The target is Cas2 from Spiroplasma, a CRISPR-associated endoribonuclease.

Target sequence: MRLFVFYDLPNTTKGENKEYTKFRRILIQNGFYMIQFSIYVKLCINYDQMLIYQKKIENFKPKKGDVRMIGITEKQYKDMKILVGSKTFQEENQNIDFILEL

The starting design is a helical minibinder of 88 residues: DVEAIERGRDFGREMYRLAGTDDEAALIRMQRRLMQAWQDVMDIIDASERRPDPFSDADEDLGYATIKLNKAAHRKASARLRELRAAA

Predicted structure:
């Protein structure tokens, strides 16, 4: 499963910049990788792990802005179409095939 | 590491200047490199905030200005790529 986090946080003041960096740090420390500037994804082994990480992100939610989460299946993620642009380097290095074969 | 932030800034300036090119493969490479450069600078800012001797306000301001520049250069390259594909 892939856990998507979509966020739009203000980043014009010094305080807003620090909150932006803090939320990104929490995502990175919990194994999320960036696919677009405001979209982070985590590879979760199963549904139970996804629920654990959803709860972790809920506990660290910022006070301002928009944050949304959704879990999708590996098939849905694999079928994602890139209409314009390209994959990030991190996105290319997050292959689930060897993990999901358990 | 302020020198790495300055390299990120210089890179962002160069990519912003070159993002008017007609070379689609170069534009795609610029997009990937700019997103990585943005992340590298964010990681440097984050690492500084966790040290006993964080960046001065001026160096921190340079860091945040650099990520904004890298994102702006990426936006320009993206817009150029859309123009070229619409003309084809």
């Amino acid at each position: 499963m892939r856990l998507f986090v979509f966020y739009d946080l203000p980043n014009t003041t010094k305080g807003e910049n620090k909150e932006y960096t803090k939320f990104r740090r929490i995502l990175i420390q919990n194994g999320f990788y960036m696919i677009q500037f405001s979209i982070y994804v985590k590879l979760c082994i199963n549904y139970d792990q996804m629920l654990i990480y959803q709860k972790k992100i809920e506990n660290f939610k910022p006070k301002k802005g928009d944050v949304r989460m959704i879990g999708i299946t590996e098939k849905q993620y694999k079928d994602m179409k890139i209409l314009v642009g390209s994959k990030t380097f991190q996105e290319e290095n997050q292959n689930i095939d060897f993990i999901l074969e358990l | 590491d302020v020198e790495a932030i300055e390299r990120g800034r210089d890179f962002g300036r160069e990519m912003y200047r070159l993002a008017g090119t007609d070379d689609e493969a170069a534009l795609i490479r610029m997009q990937r490199r700019l997103m990585q450069a943005w992340q590298d600078v964010m990681d440097i800012i984050d690492a500084s905030e966790r040290r006993p001797d964080p960046f001065s306000d001026a160096d921190e301001d340079l860091g945040y200005a650099t990520i904004k520049l890298n994102k702006a250069a990426h936006r320009k390259a993206s817009a150029r790529l859309r123009e070229l594909r619409a003309a084809a």

The site spans a target helix carrying K14, N17, K18, Y20, T21, R24 and R25, a hydrophobic patch around M34 and F37, and the stretch from L83 to E92. The binder meets it with its second helix, including positions 31 to 50, and its third, including 57 to 85. All structures and binding effects here are computed, and none is measured.

## Round 1: position 64

With Y to S at position 64, the predicted grip on the target is looser. The tyrosine lies against target N17 and hydrogen-bonds to its backbone and to T21, whereas the small serine only grazes N17. Binder Q39 and K68 also lose hydrogen bonds, and we keep the starting design.

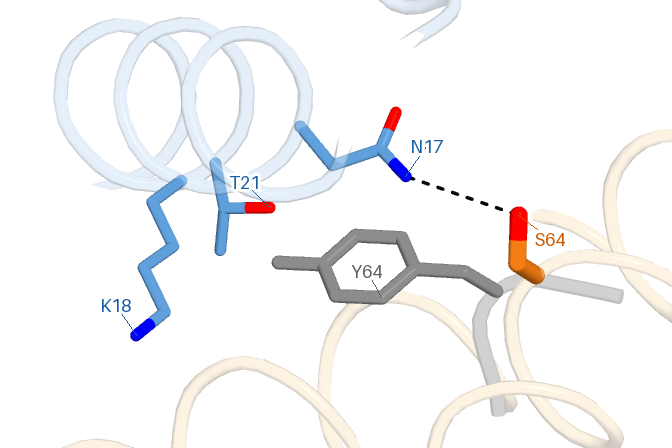
Y to S at position 64 beside target N17, K18 and T21, with the old side chain gray, the new one orange and target residues blue. The close-ups each come from a single predicted structure, whose polar contacts are dashed; the text counts only contacts that most of the models share.

## Round 2: position 60

E to Q at position 60 leaves predicted binding about the same. The neutral amide gives up the salt bridge to target K18, suggesting that this pair contributes little. The mutation is not kept.

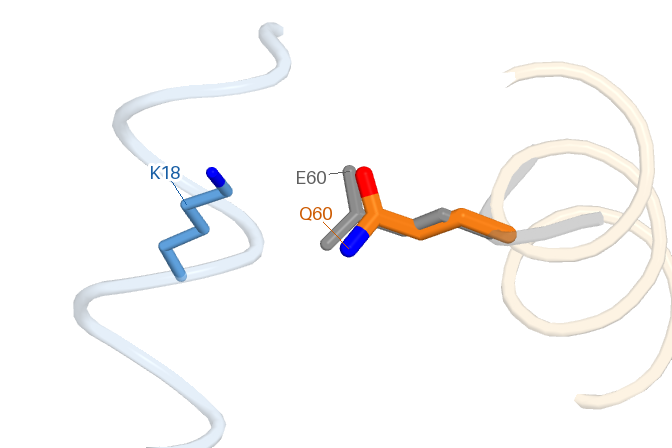
E to Q at position 60, with target K18.

## Round 3: positions 35, 42, 43 and 74

We change M to L at position 35, M to Q at 42, D to L at 43 and H to Q at 74, and the model gives a far weaker interface. Originally, binder M35 and H74 flank target F37, M42 rests on target Y20, T21 and R24, and D43 pairs with R24. The discarded variant has no reliable pose, so we cannot apportion blame.

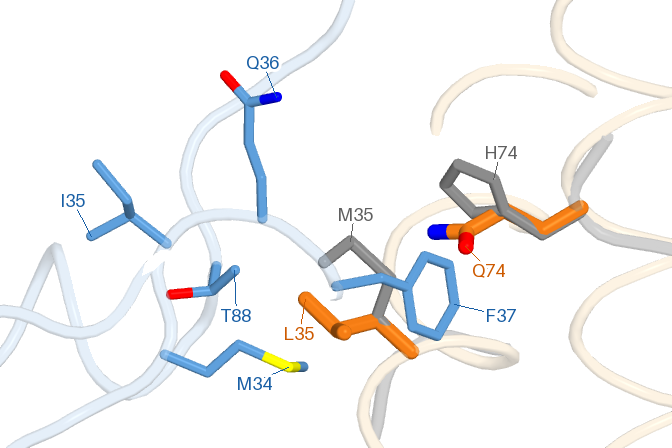
M to L at position 35 and H to Q at 74, laid onto the earlier pose, with target M34, F37 and T88.

## Round 4: positions 43 and 61

D to N at position 43 with D to E at 61 neither helps nor hurts predicted binding appreciably. Binder N43 holds target R24 by a hydrogen bond instead of a salt bridge, and E61 lets go of target K14. Neither charge pair seems essential, but we retain the original residues.

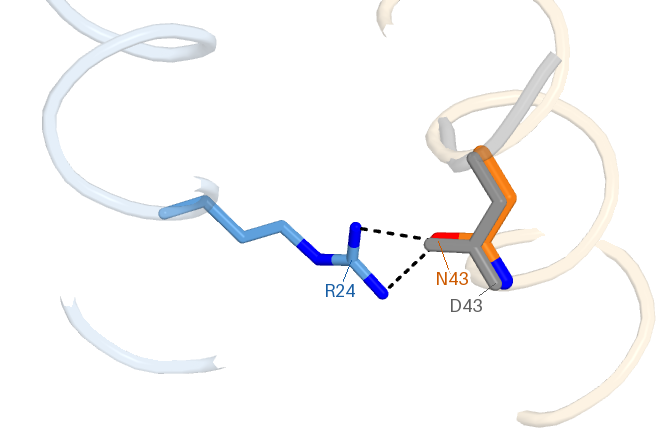
D to N at position 43, with target R24.

## Round 5: positions 32 and 61

With R to M at position 32 and D to H at 61, the computed grip is far looser. Methionine cannot reproduce the arginine's bonds to the target's K87 backbone and E92, and histidine removes the charge facing target K14. Without a trustworthy pose, the cause remains uncertain, and both are dropped.

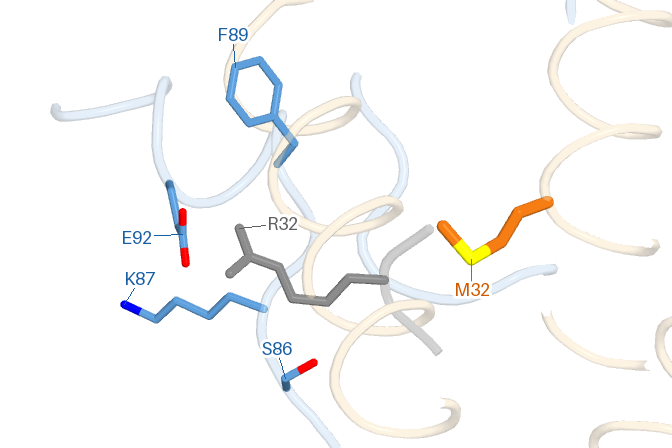
R to M at position 32, laid onto the earlier pose, with target S86, K87, F89 and E92.

## Round 6: positions 35, 38, 61 and 74

Together, M to I at position 35, W to F at 38, D to E at 61 and H to Y at 74 weaken predicted binding. Binder I35 loses target Q36, the smaller F38 loses target R24, and E61 loses target K14, while Y74 still touches target F37. Reduced packing in the middle of the interface may be responsible. The starting design stays.

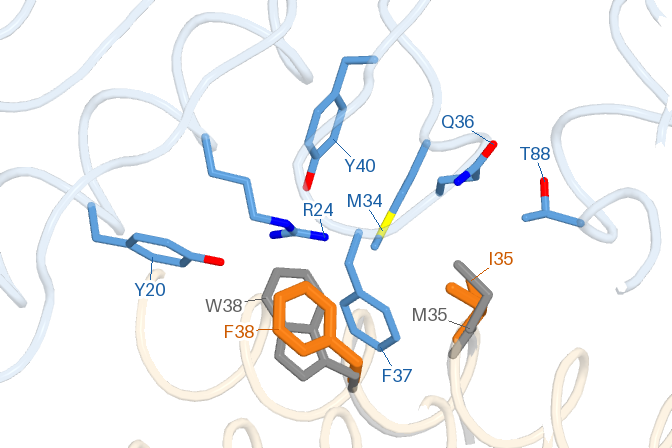
M to I at position 35 and W to F at 38, with target Y20, R24, M34, Q36 and F37.

## Round 7: positions 46 and 85

For D to E at position 46 with R to L at 85, the model predicts a much weaker interface. Binder D46 sits against target T21 and pairs with R25, while binder R85 just brushes target L83 to G85. A longer acid might fit poorly, but no dependable pose emerges to check this. Neither is kept.

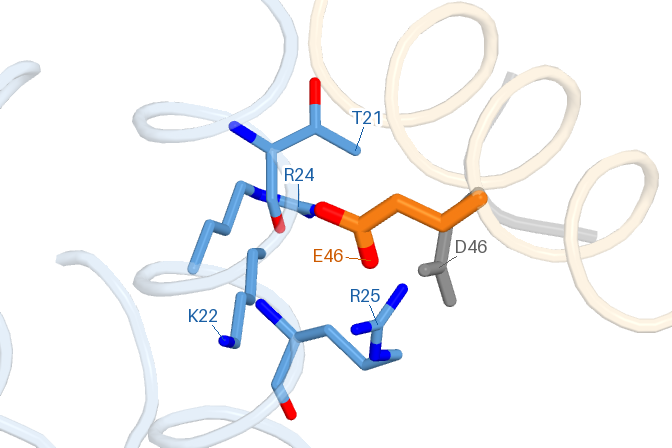
D to E at position 46, laid onto the earlier pose, with target T21, R24 and R25.

## Round 8: position 64

Y to F at position 64 helps predicted binding. The ring stays against target N17 although the tyrosine's hydrogen bonds disappear, and binder E49 gains one to target T21. Taken with the serine result, this suggests that the ring matters and the hydroxyl is dispensable. This becomes the best design so far.

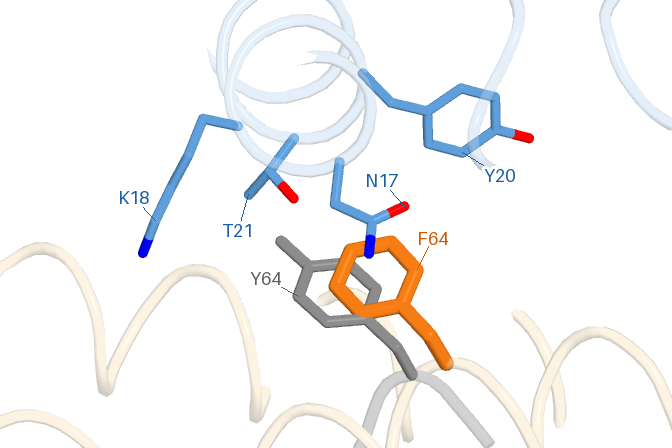
Y to F at position 64, with target N17, Y20 and T21.

## Round 9: position 32

With R to Q at position 32, the predicted grip is essentially unchanged. Glutamine loses the salt bridge to target E92 but preserves the hydrogen bond to the K87 backbone, so a neutral donor appears sufficient. The best design so far retains its arginine.

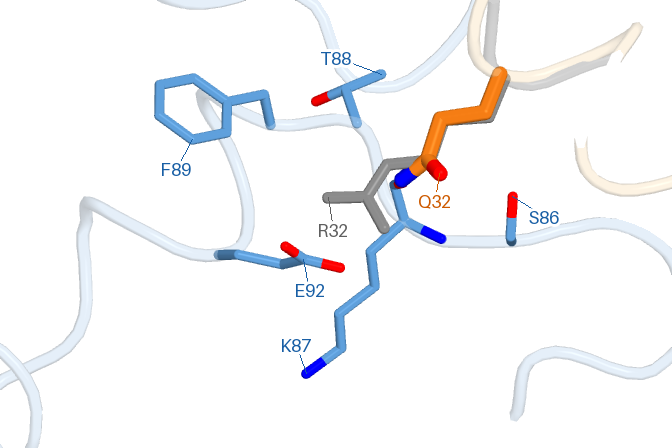
R to Q at position 32, with target K87 and E92.

## Round 10: positions 35 and 71

M to L at position 35 with K to L at 71 weakens computed binding. Binder L35 touches the same target residues as methionine, and L71 meets target F37 as lysine does. The contacts do not explain the loss, and both mutations are set aside.

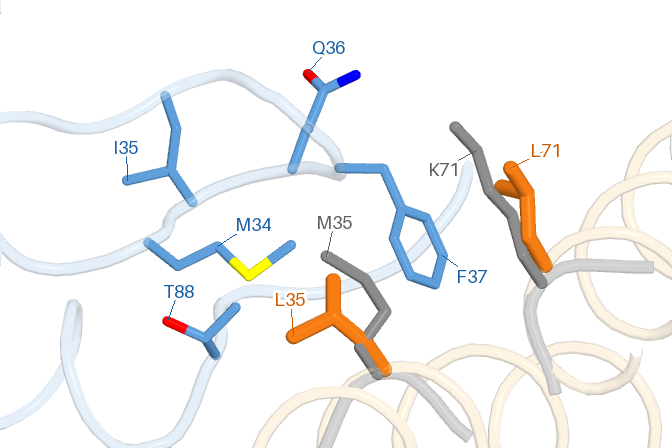
M to L at position 35 and K to L at 71, with target M34, F37 and T88.

## Round 11: positions 32, 35, 39 and 43

We change R to K at position 32, M to W at 35, Q to N at 39 and D to N at 43, and the modelled interface weakens. Binder K32 makes no lasting contact, while the bulky W35 additionally reaches target I35. The shorter N39 leaves target M34 and Q90, joining N43 in hydrogen-bonding to target R24. Binder Q36 loses Q90 too, so loosening around target K87 to E92 is a plausible cause. Nothing carries forward.

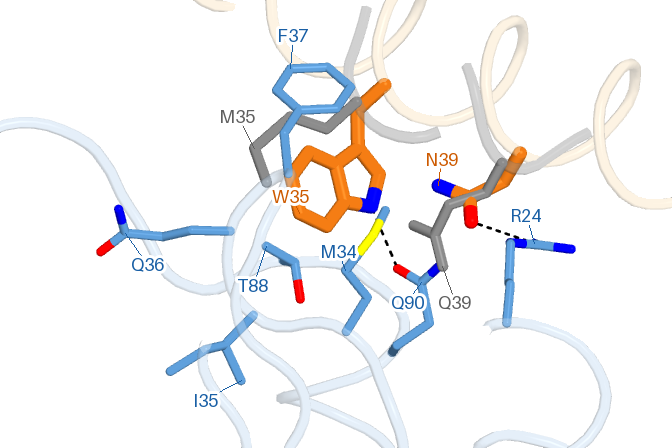
M to W at position 35 and Q to N at 39, with target R24, M34, I35, F37 and Q90.

## Round 12: positions 49 and 81

E to Y at position 49 with L to I at 81 improves predicted binding. The tyrosine trades polar bonds to target T21 and R25 for packing across K18 and T21, where a ring can cover the side-chain carbons. Position 81 touches target V84 either way. The tyrosine is the more visible change, but is not tested alone. Both enter the best design so far.

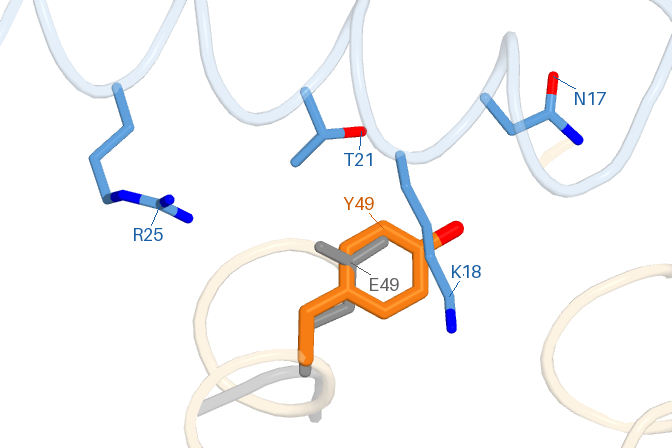
E to Y at position 49, with target K18, T21 and R25.

## Round 13: positions 64 and 85

With F to L at position 64 and R to Q at 85, the expected grip is far looser. These remove the ring against target N17 and the arginine that now hydrogen-bonds to the target's L83 backbone. Either could matter, as the model cannot place the variant confidently. Both are dropped.

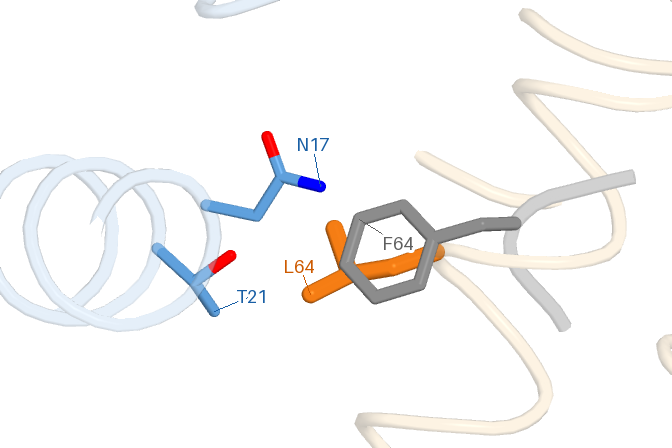
F to L at position 64, laid onto the earlier pose, with target N17 and T21.

## Round 14: positions 31, 32, 33 and 60

Together, Q to M at position 31, R to Q at 32, R to L at 33 and E to F at 60 strengthen predicted binding. Binder M31 settles onto target G85, previously only grazed, and L33 makes a new contact with target F89. Binder Q32 keeps the target's K87 backbone and F89, and holds E92 by a hydrogen bond in place of the salt bridge. Binder F60 finds no steady partner, and D61 loses target K14. Added nonpolar packing probably outweighs the losses, and all four join the best design so far.

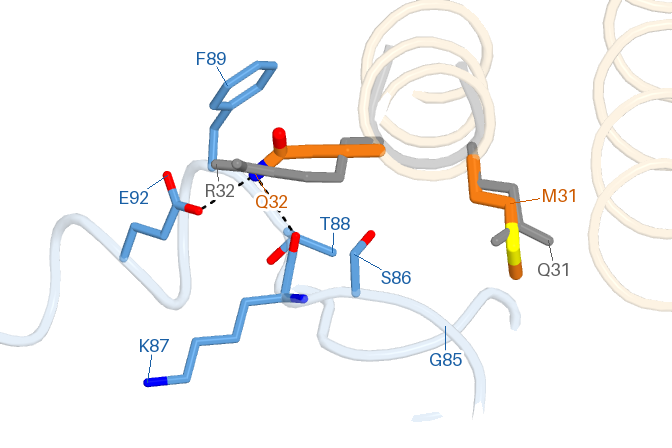
R to Q at position 32 and Q to M at 31, with target G85, K87, F89 and E92.

## Round 15: positions 43 and 64

For D to E at position 43 with F to L at 64, the modelled interface is much weaker. The acid facing target R24 lengthens and the ring on target N17 goes, leaving no credible pose. Leucine at 64 also appears in round 13, making it suspect, though it is never isolated. We keep neither.

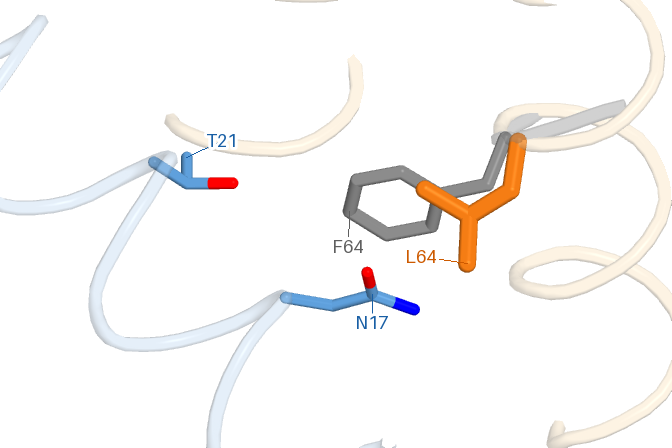
F to L at position 64, laid onto the earlier pose, with target N17 and T21.

## Round 16: position 36

Q to M at position 36 greatly hurts predicted binding. The glutamine rests on target F89 and hydrogen-bonds to Q90, and methionine holds neither. Binder Q32 also loses target E92, and L33 loses F89, suggesting that the amide steadies this whole corner. The glutamine stays.

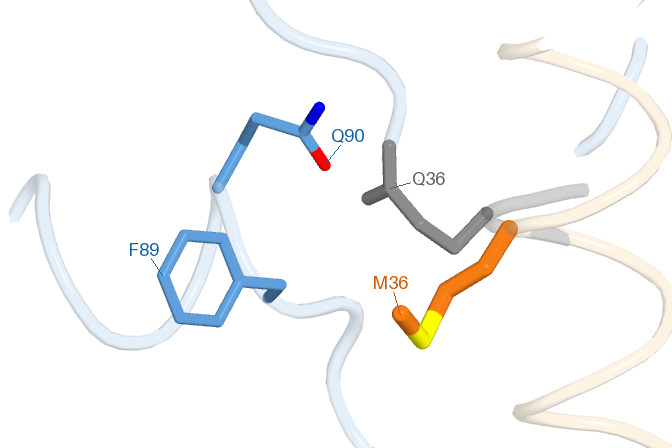
Q to M at position 36, with target F89 and Q90.

## Round 17: position 36

With Q to V at position 36, the predicted grip is far looser. Valine still touches target F89 but cannot hydrogen-bond to Q90, and binder Q32 and L33 suffer the same losses as with methionine. Nonpolar contact alone appears insufficient, and valine is discarded.

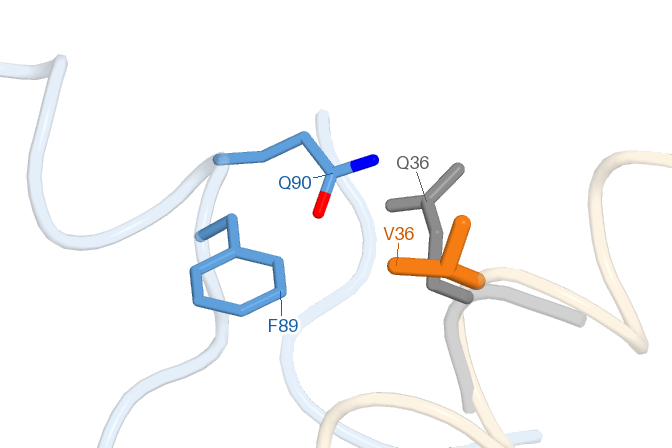
Q to V at position 36, with target F89 and Q90.

## What the target favors

The best design overall comes from round 14 and combines the mutations of rounds 8, 12 and 14. Its interface is confidently modelled, and its predicted binding is far better than at the start.

Final sequence: DVEAIERGRDFGREMYRLAGTDDEAALIRMMQLLMQAWQDVMDIIDASYRRPDPFSDADFDLGFATIKLNKAAHRKASARIRELRAAA

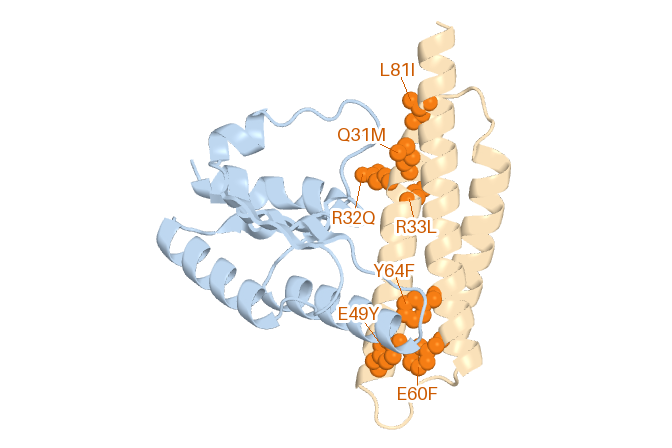
The final complex, with the target pale blue, the binder pale orange and side chains that differ from the start as orange spheres.

The clearest predicted preferences are for binder Q36, whose amide meets target Q90, and binder F64, whose ring lies on target N17. At position 32, arginine or glutamine can hold the target's K87 backbone. The predictions also favor packing by binder M31 on target G85, L33 on F89 and Y49 on K18 and T21, although these arrive in combinations.

Binder M35, W38 and M42 cover the central patch around target Y20, M34 and F37, supported by Q39, K71 and H74. Variants altering them all score lower in predicted binding, always with several mutations at once. Binder D43 and D46 pair with target R24 and R25, and R85 holds the L83 backbone. The original salt bridges at binder positions 32, 43, 60 and 61 look replaceable.

The predictions argue against methionine or valine at binder position 36 and serine at 64, and more tentatively against leucine at 64 or replacing M35. They favor adding nonpolar packing at the edges while preserving the central patch and the hydrogen bonds to target K87 and Q90.